# Editing a nanobody against a VapC family toxin

Let us begin on the surface our binder covers. It is a patch of helices, strands and connecting loops, where hydrophobic side chains lie among charged ones and some backbone is open to hydrogen bonding. It belongs to our target, a bacterial VapC family toxin from a type II toxin-antitoxin system.

Here is the target: MTSIVVDASVIVKWLFPHGGNEANTDKALRLFTEIEAERHAVRQPPHWLAEAAAVAVRIDPSTAREKIAAFFDLQFATLASVEVYSAACALSSELGHHLFDTLYHAVALADDCVLVTADERYYQKAKRFGAIVLLADFDTSQ

And here is our starting nanobody, 114 residues long: QVQLQESGGGLVQAGGSLRLSCAASGSISSFDAMGWYRQAPGKQREFVAISPAGSNDYAGSVKGRFTISRDNAKNTVYLQMNSLEPEDTAVYYCNVYRRLRDYWGQGTQVTVSA

Predicted complex (target, then binder):
């Protein structure tokens, strides 16, 4: 069983499933169900919950506390190391992409995981480095 | 920790076909991107094709003529090159990026004569 990393593009679909593309939202919700059923182990960079909280507060502050408490209870393992931050910096510089986003990919590269993302722009920039798959394509890998 | 060995290069007339192979030694996951690059004399190395976890992708100049495929059980990636043109003449390199490192093969020469 390969461990996965999920970035903010997937997490936002978990937070607000009625606000986006239905095909990607359905796949995000299925992935969440698979994670709850322990079919995937999840690894995250340490800032993932703070980023989720920022999104939740910005979009609907009245439900943010409740949603973040539920995410905290998922108990996703986190990975921080000099190797992760160094890789995130290199990705950010080479791809011209924000560090907070490249940290997710850096965790996947460092810990033999795969990043599941709905961010097609990042995927097209970064796909040559591997350890990344579009949410839309994730189930077809099985 | 990954070593890549290309094979299948050679001399072919324009319009012909070649199939390149690249065998990887060591552990390769289906989520590692394997791909092909090429370098013509006096030019920089350029992208040809990639087999990532998702859909394959190609340089515009080879779309419709080249097909990348992959056998994960054998840790091998292939490049089927059809309708070859003299401009395809280059050293072709296999590549994988894994655990924060690029790995490259030695390259295999493809020469397309008019």
């Amino acid at each position: 069983m390969t461990s996965i990393v999920v970035d903010a593009s997937v997490i936002v679909k978990w937070l607000f499933p009625h606000g986006g593309n239905e095909a990607n939202t359905d796949k995000a919700l299925r992935l969440f169900t698979e994670i709850e059923a322990e079919r995937h182990a999840v690894r995250q960079p340490p800032h993932w919950l703070a980023e989720a909280a920022a999104v939740a507060v910005r979009i609907d502050p009245s439900t943010a506390r409740e949603k973040i408490a539920a995410f905290f209870d998922l108990q996703f393992a986190t990975l921080a190391s000099v190797e992760v931050y160094s890789a995130a910096c290199a990705l950010s510089s080479e791809l011209g992409h924000h560090l907070f986003d490249t940290l997710y990919h850096a965790v996947a590269l460092a810990d033999d995981c795969v990043l599941v993302t709905a961010d097609e722009r990042y995927y097209q920039k970064a796909k040559r480095f591997g350890a990344i798959v579009l949410l839309a394509d994730f189930d077809t890998s099985q | 920790q990954v070593q890549l060995q290309e094979s299948g290069g050679g001399l072919v007339q324009a319009g012909g076909s070649l199939r390149l192979s690249c065998a990887a030694s060591g552990s390769i996951s289906s989520f590692d991107a394997m791909g092909w690059y090429r370098q013509a004399p006096g030019k920089q190395r350029e992208f040809v094709a990639i087999s990532p976890a998702g859909s394959n992708d190609y340089a515009g100049s080879v779309k419709g003529r080249f097909t990348i495929s992959r056998d994960n059980a054998k840790n091998t990636v292939y490049l089927q090159m059809n309708s070859l043109e003299p401009e395809d003449t280059a050293v072709y390199y296999c590549n994988v990026y894994r655990r924060l490192r690029d790995y490259w093969g030695q390259g295999t020469q493809v020469t397309v004569s008019a």

Every complex we discuss is modelled, and every binding outcome is a prediction drawn from those models, with nothing measured. Numbering runs sequentially along each chain and follows no antibody scheme. Each candidate is made from the best design so far, the incumbent, and compared with it.

## R98V

We start in the binder's CDR3, where R98 forms a salt bridge with the target's D112. The binder with R98V is predicted to underperform the incumbent, so we keep the arginine.

The candidate cannot be placed on the target with confidence, which leaves us to infer the reason. Valine is short and uncharged, and probably leaves that aspartate without a useful partner.

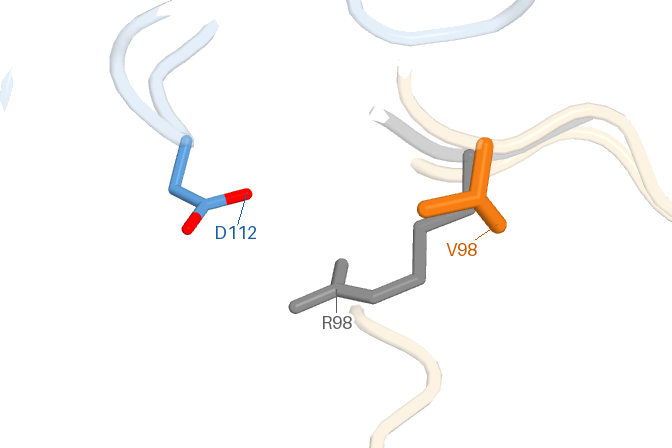
R98V beside the target's D112, with the old side chain in gray, the new one in orange and the target in blue. Only one of the repeated predictions is pictured each time, with dashes for its possible hydrogen bonds; only those that persist from model to model count as bonds in the text.

## A33V

In CDR1, the binder's A33 rests against the target's R128, and A33V adds two methyl groups to it. What follows for binding? In the prediction, it worsens sharply.

No reliable arrangement of the complex emerges. A reasonable guess is that alanine fits a space too tight for a branched side chain.

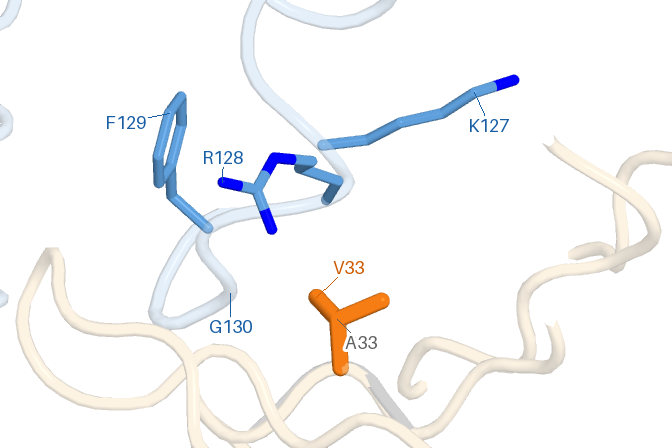
An overlay of A33V near the target's K127, R128, F129 and G130.

## F31E

The binder's F31, also in CDR1, lies against the target's T2, V114 and S141, and its backbone hydrogen-bonds to that of the target's A131. By the model's reckoning, the F31E candidate is a far weaker binder than the incumbent.

Where it would sit is uncertain. Glutamate could still make the backbone bond, so I suspect the side chain: we have traded a broad hydrophobic ring for a charge that is costly to bury.

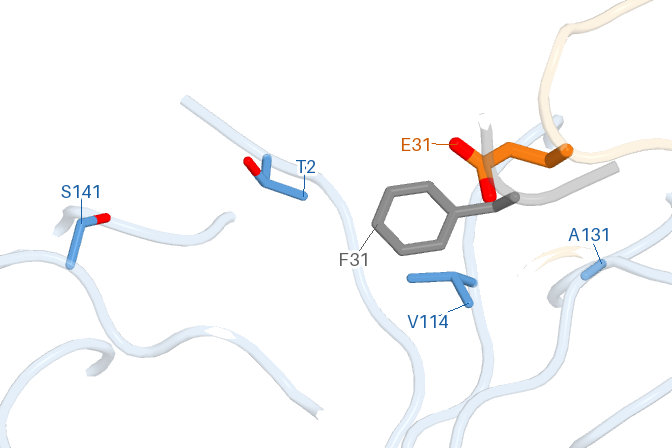
F31E among the target's T2, V114, A131 and S141.

## S55G

Over in CDR2, the binder's S55 only grazes the target's Y123. Introduced into the incumbent, the S55G edit is predicted to loosen binding greatly.

We get no trustworthy complex, and so faint a contact does not explain so large a loss. Glycine may make the loop too flexible, but that is conjecture.

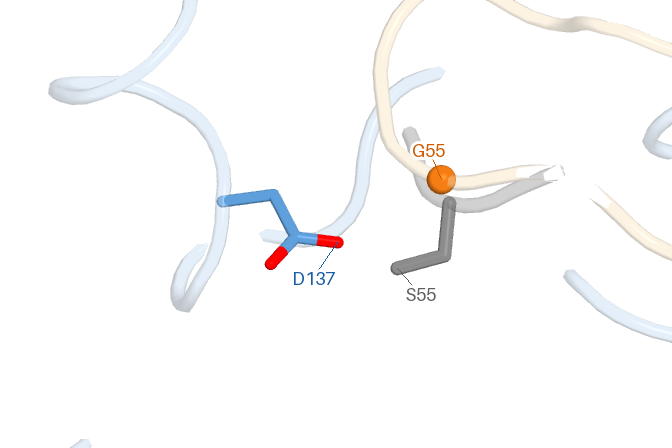
An overlay of S55G with the target's D137.

## P52L

In the same binder loop, P52 leans on the target's K127. Where P52L is made, the computed affinity falls steeply.

The model finds no convincing placement for this candidate. Proline's ring restrains the backbone and takes little room, so leucine may both relax the loop and crowd the target.

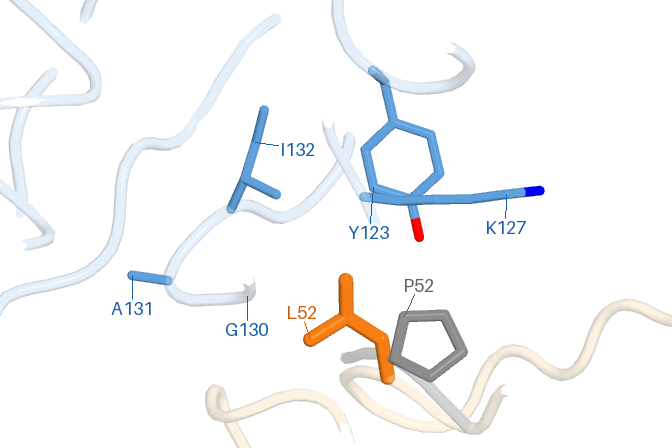
An overlay of P52L near the target's Y123, K127, G130, A131 and I132.

## R99I

Back in CDR3, the binder's R99 makes only glancing contact with the target's L109 and D112. The binder with R99I is predicted to fall far short of the incumbent.

Its position on the target is unresolved, and the old contacts say little about why. Perhaps a positive charge near that aspartate helps even without close contact.

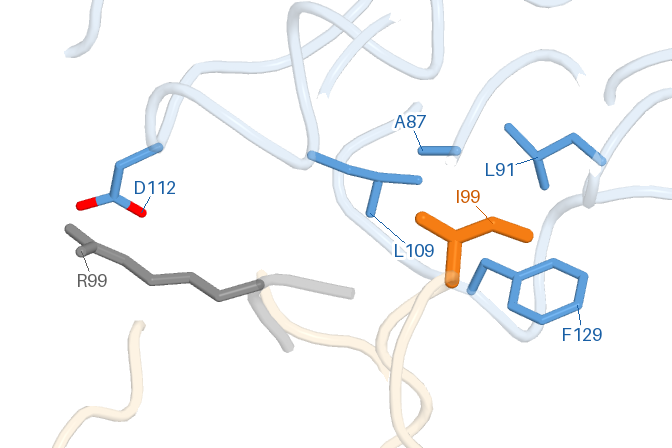
An overlay of R99I with the target's A87, L91, L109, D112 and F129.

## D32K

The binder's D32, in CDR1, just brushes the target's G130. D32K reverses its charge, and the consequence is that modelled binding worsens greatly.

We have no dependable new contacts to inspect, and the old one offers no explanation. The aspartate might support the shape of its own loop.

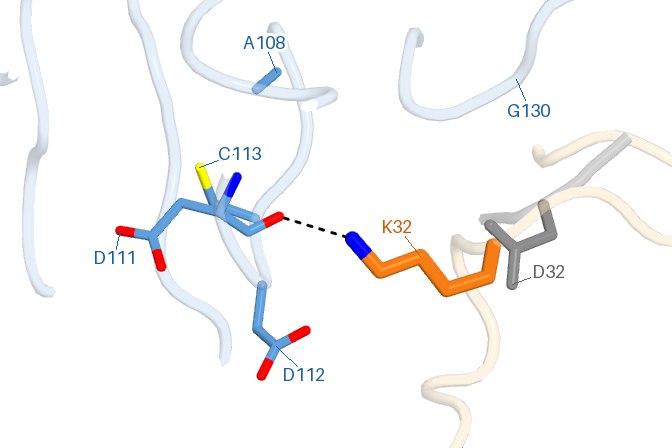
D32K with the target's A108, D111, D112, C113 and G130.

## Y97L

Our incumbent is still the starting design, whose Y97 in CDR3 presses against the target's L109 and F129. By the model's reckoning, the Y97L candidate is a far stronger binder, and it becomes the incumbent.

Leucine keeps the contact with F129 and gives up L109, and the nanobody shifts on the target. The binder's S29 now meets the target's D112, and its F31 gains packing against the target's C113 and A131, while its A53 leaves the target's V133. My reading is that a smaller hydrophobic side chain lets the binder settle into a better fit, with gains as far away as CDR1.

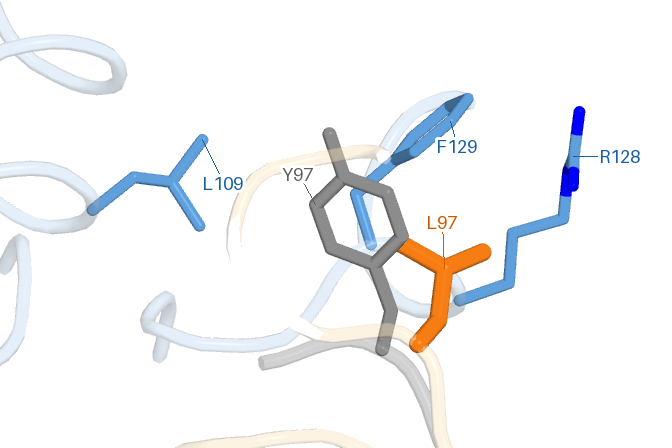
Y97L beside the target's L109, R128 and F129.

## P52V

With Y97L carried forward, the binder's P52 lies only lightly against the target's K127. Built into this incumbent, the P52V edit is expected to loosen binding severely.

The complex is again poorly defined. Valine is smaller than leucine, yet both fare badly, which suggests that proline's hold on the backbone matters and hydrophobic character cannot replace it.

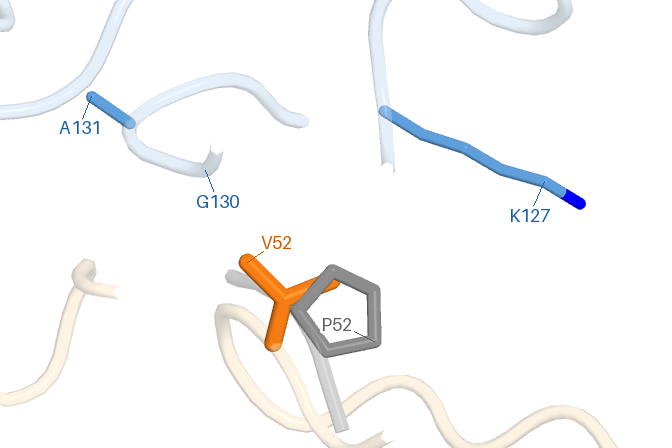
P52V near the target's K127, G130 and A131.

## D57K

Further along CDR2, the binder's D57 makes a salt bridge with the target's K127. Where D57K is made, predicted affinity drops a long way.

No credible binding geometry comes back. The likely cause is electrostatic, since an attractive pair gives way to two lysines that would repel each other.

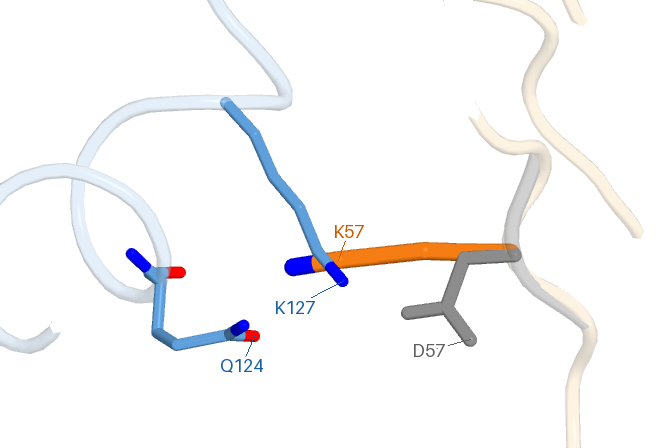
An overlay of D57K with the target's Q124 and K127.

## S55R

We return to the binder's S55, which now has a hydrogen bond, involving backbone, with the target's Y123. The binder with S55R roughly matches the incumbent in predicted binding, so serine stays.

The arginine lies along the target's D137 and forms a salt bridge with it, while the binder's F31 loses its packing against the target's T2. Gains and losses plausibly cancel, so a new salt bridge need not improve a design. Tolerating arginine but not glycine also fits our idea about flexibility, although those edits are made in different incumbents.

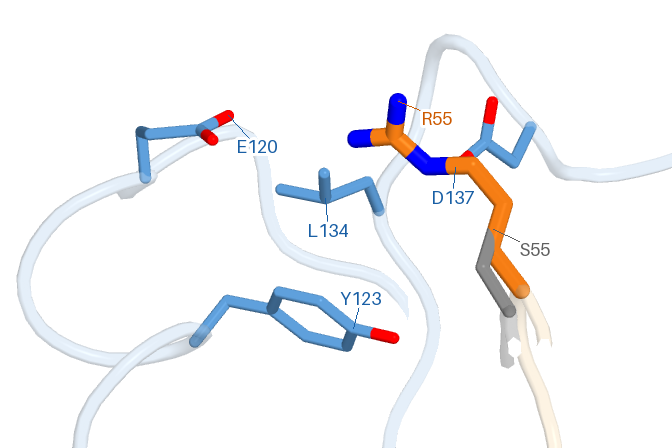
S55R among the target's E120, Y123, L134 and D137.

## L100Q

The binder's L100, in CDR3, nestles among the target's A87, L91, L109 and F129. L100Q puts a polar side chain of similar size there, and computed binding becomes much worse.

The model cannot settle on a placement. Those neighbours are all hydrophobic, so glutamine's amide would probably shed water without finding hydrogen-bond partners in return.

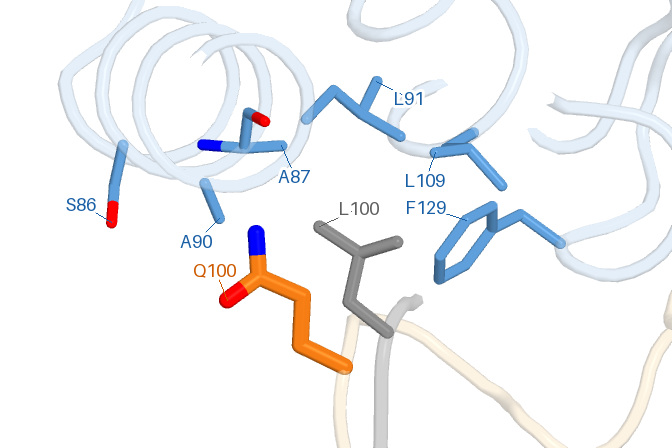
An overlay of L100Q among the target's S86, A87, A90, L91, L109 and F129.

## A33Y

In the current incumbent, the binder's A33 skims the target's R128, F129 and G130. By the model's reckoning, the A33Y candidate binds far more weakly.

It has no well-defined position on the target. With valine and tyrosine both disfavored, we can infer that room is scarce here. A light contact does not necessarily mean a cavity to fill.

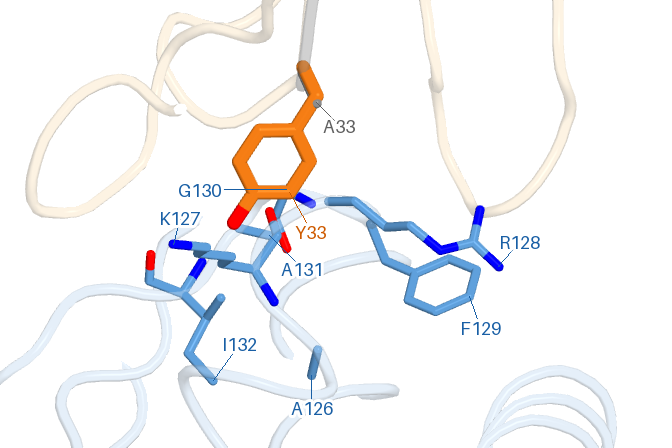
An overlay of A33Y along the target's residues A126 to I132.

## G54L

The binder's G54, in CDR2, is in marginal contact with the target's Y123, I132 and V133. Introduced into the incumbent, the G54L edit is predicted to tighten binding, and we carry it forward with Y97L.

Leucine reaches the target's V133 and F138. Nearby, the binder's P52 packs against the target's K127 and gains a backbone-to-backbone hydrogen bond with its A131, while the binder's S55 gains a hydrogen bond to the target's Y123. The new side chain probably covers hydrophobic surface and helps seat the whole loop.

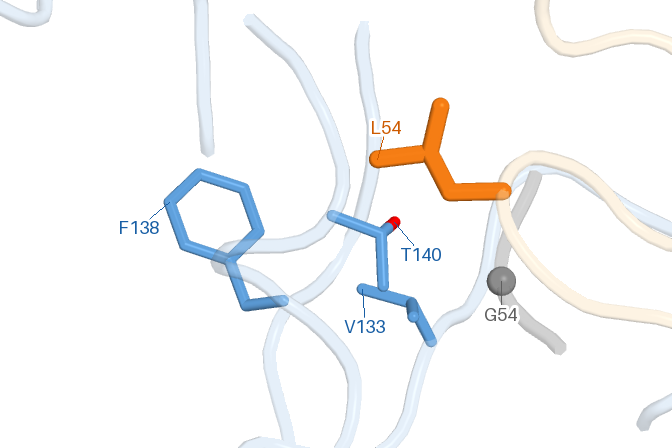
An overlay of G54L with the target's V133, F138 and T140.

## L97V

The binder's L97 now sits against the target's R128 and F129. Where L97V is made, predicted affinity climbs, and this candidate becomes the incumbent.

Valine keeps the contact with F129 and no longer packs against R128. From tyrosine to leucine to valine, each step down in size is favored, which suggests that this position does best touching F129 without crowding its surroundings.

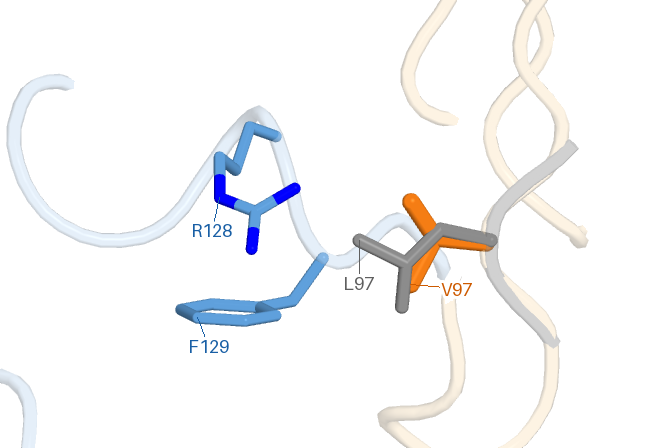
L97V beside the target's R128 and F129.

## The design with G54L and Y97V

Our best design overall carries G54L and Y97V, the latter reached by way of leucine. It is predicted to bind far better than the starting nanobody, and its interface is modelled with confidence.

Here is its sequence: QVQLQESGGGLVQAGGSLRLSCAASGSISSFDAMGWYRQAPGKQREFVAISPALSNDYAGSVKGRFTISRDNAKNTVYLQMNSLEPEDTAVYYCNVVRRLRDYWGQGTQVTVSA

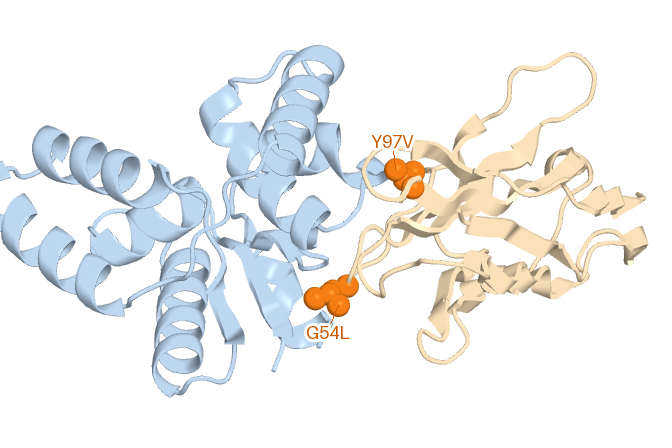
The whole final complex, with the target in pale blue, the binder in pale orange and the side chains changed by G54L and Y97V as orange spheres.

So what does this target want from a binder? The predictions favor hydrophobic side chains sized to their sites. The binder's F31 lies on the target's C113 and V114, its L54 on F138, its compact V97 on F129, and its L100 among A87, L91, L109 and F129.

Around these, they favor complementary charges: an acid at binder position 57 for the target's K127, and arginines at 98 and 99, which both form salt bridges with the target's D112 in the final model. The binder's I50 and D102 meet the target's R128, though no candidate tests them. The predictions also favor keeping the binder's P52, whose backbone, like that of F31, bonds to the target's A131.

As for what to avoid in the binder, the predictions argue against charged or polar replacements at 31 and 100, bulk at 33 or 97, glycine at 55, and the loss of either arginine at 98 and 99. They also disfavor reversing the charge at 57 or at 32, even though the binder's D32 ends up near the target's like-charged D112. Be cautious with residues that seem hardly involved: filling out position 54 improves predicted binding, but most of the light contacts we edit prove costly to disturb.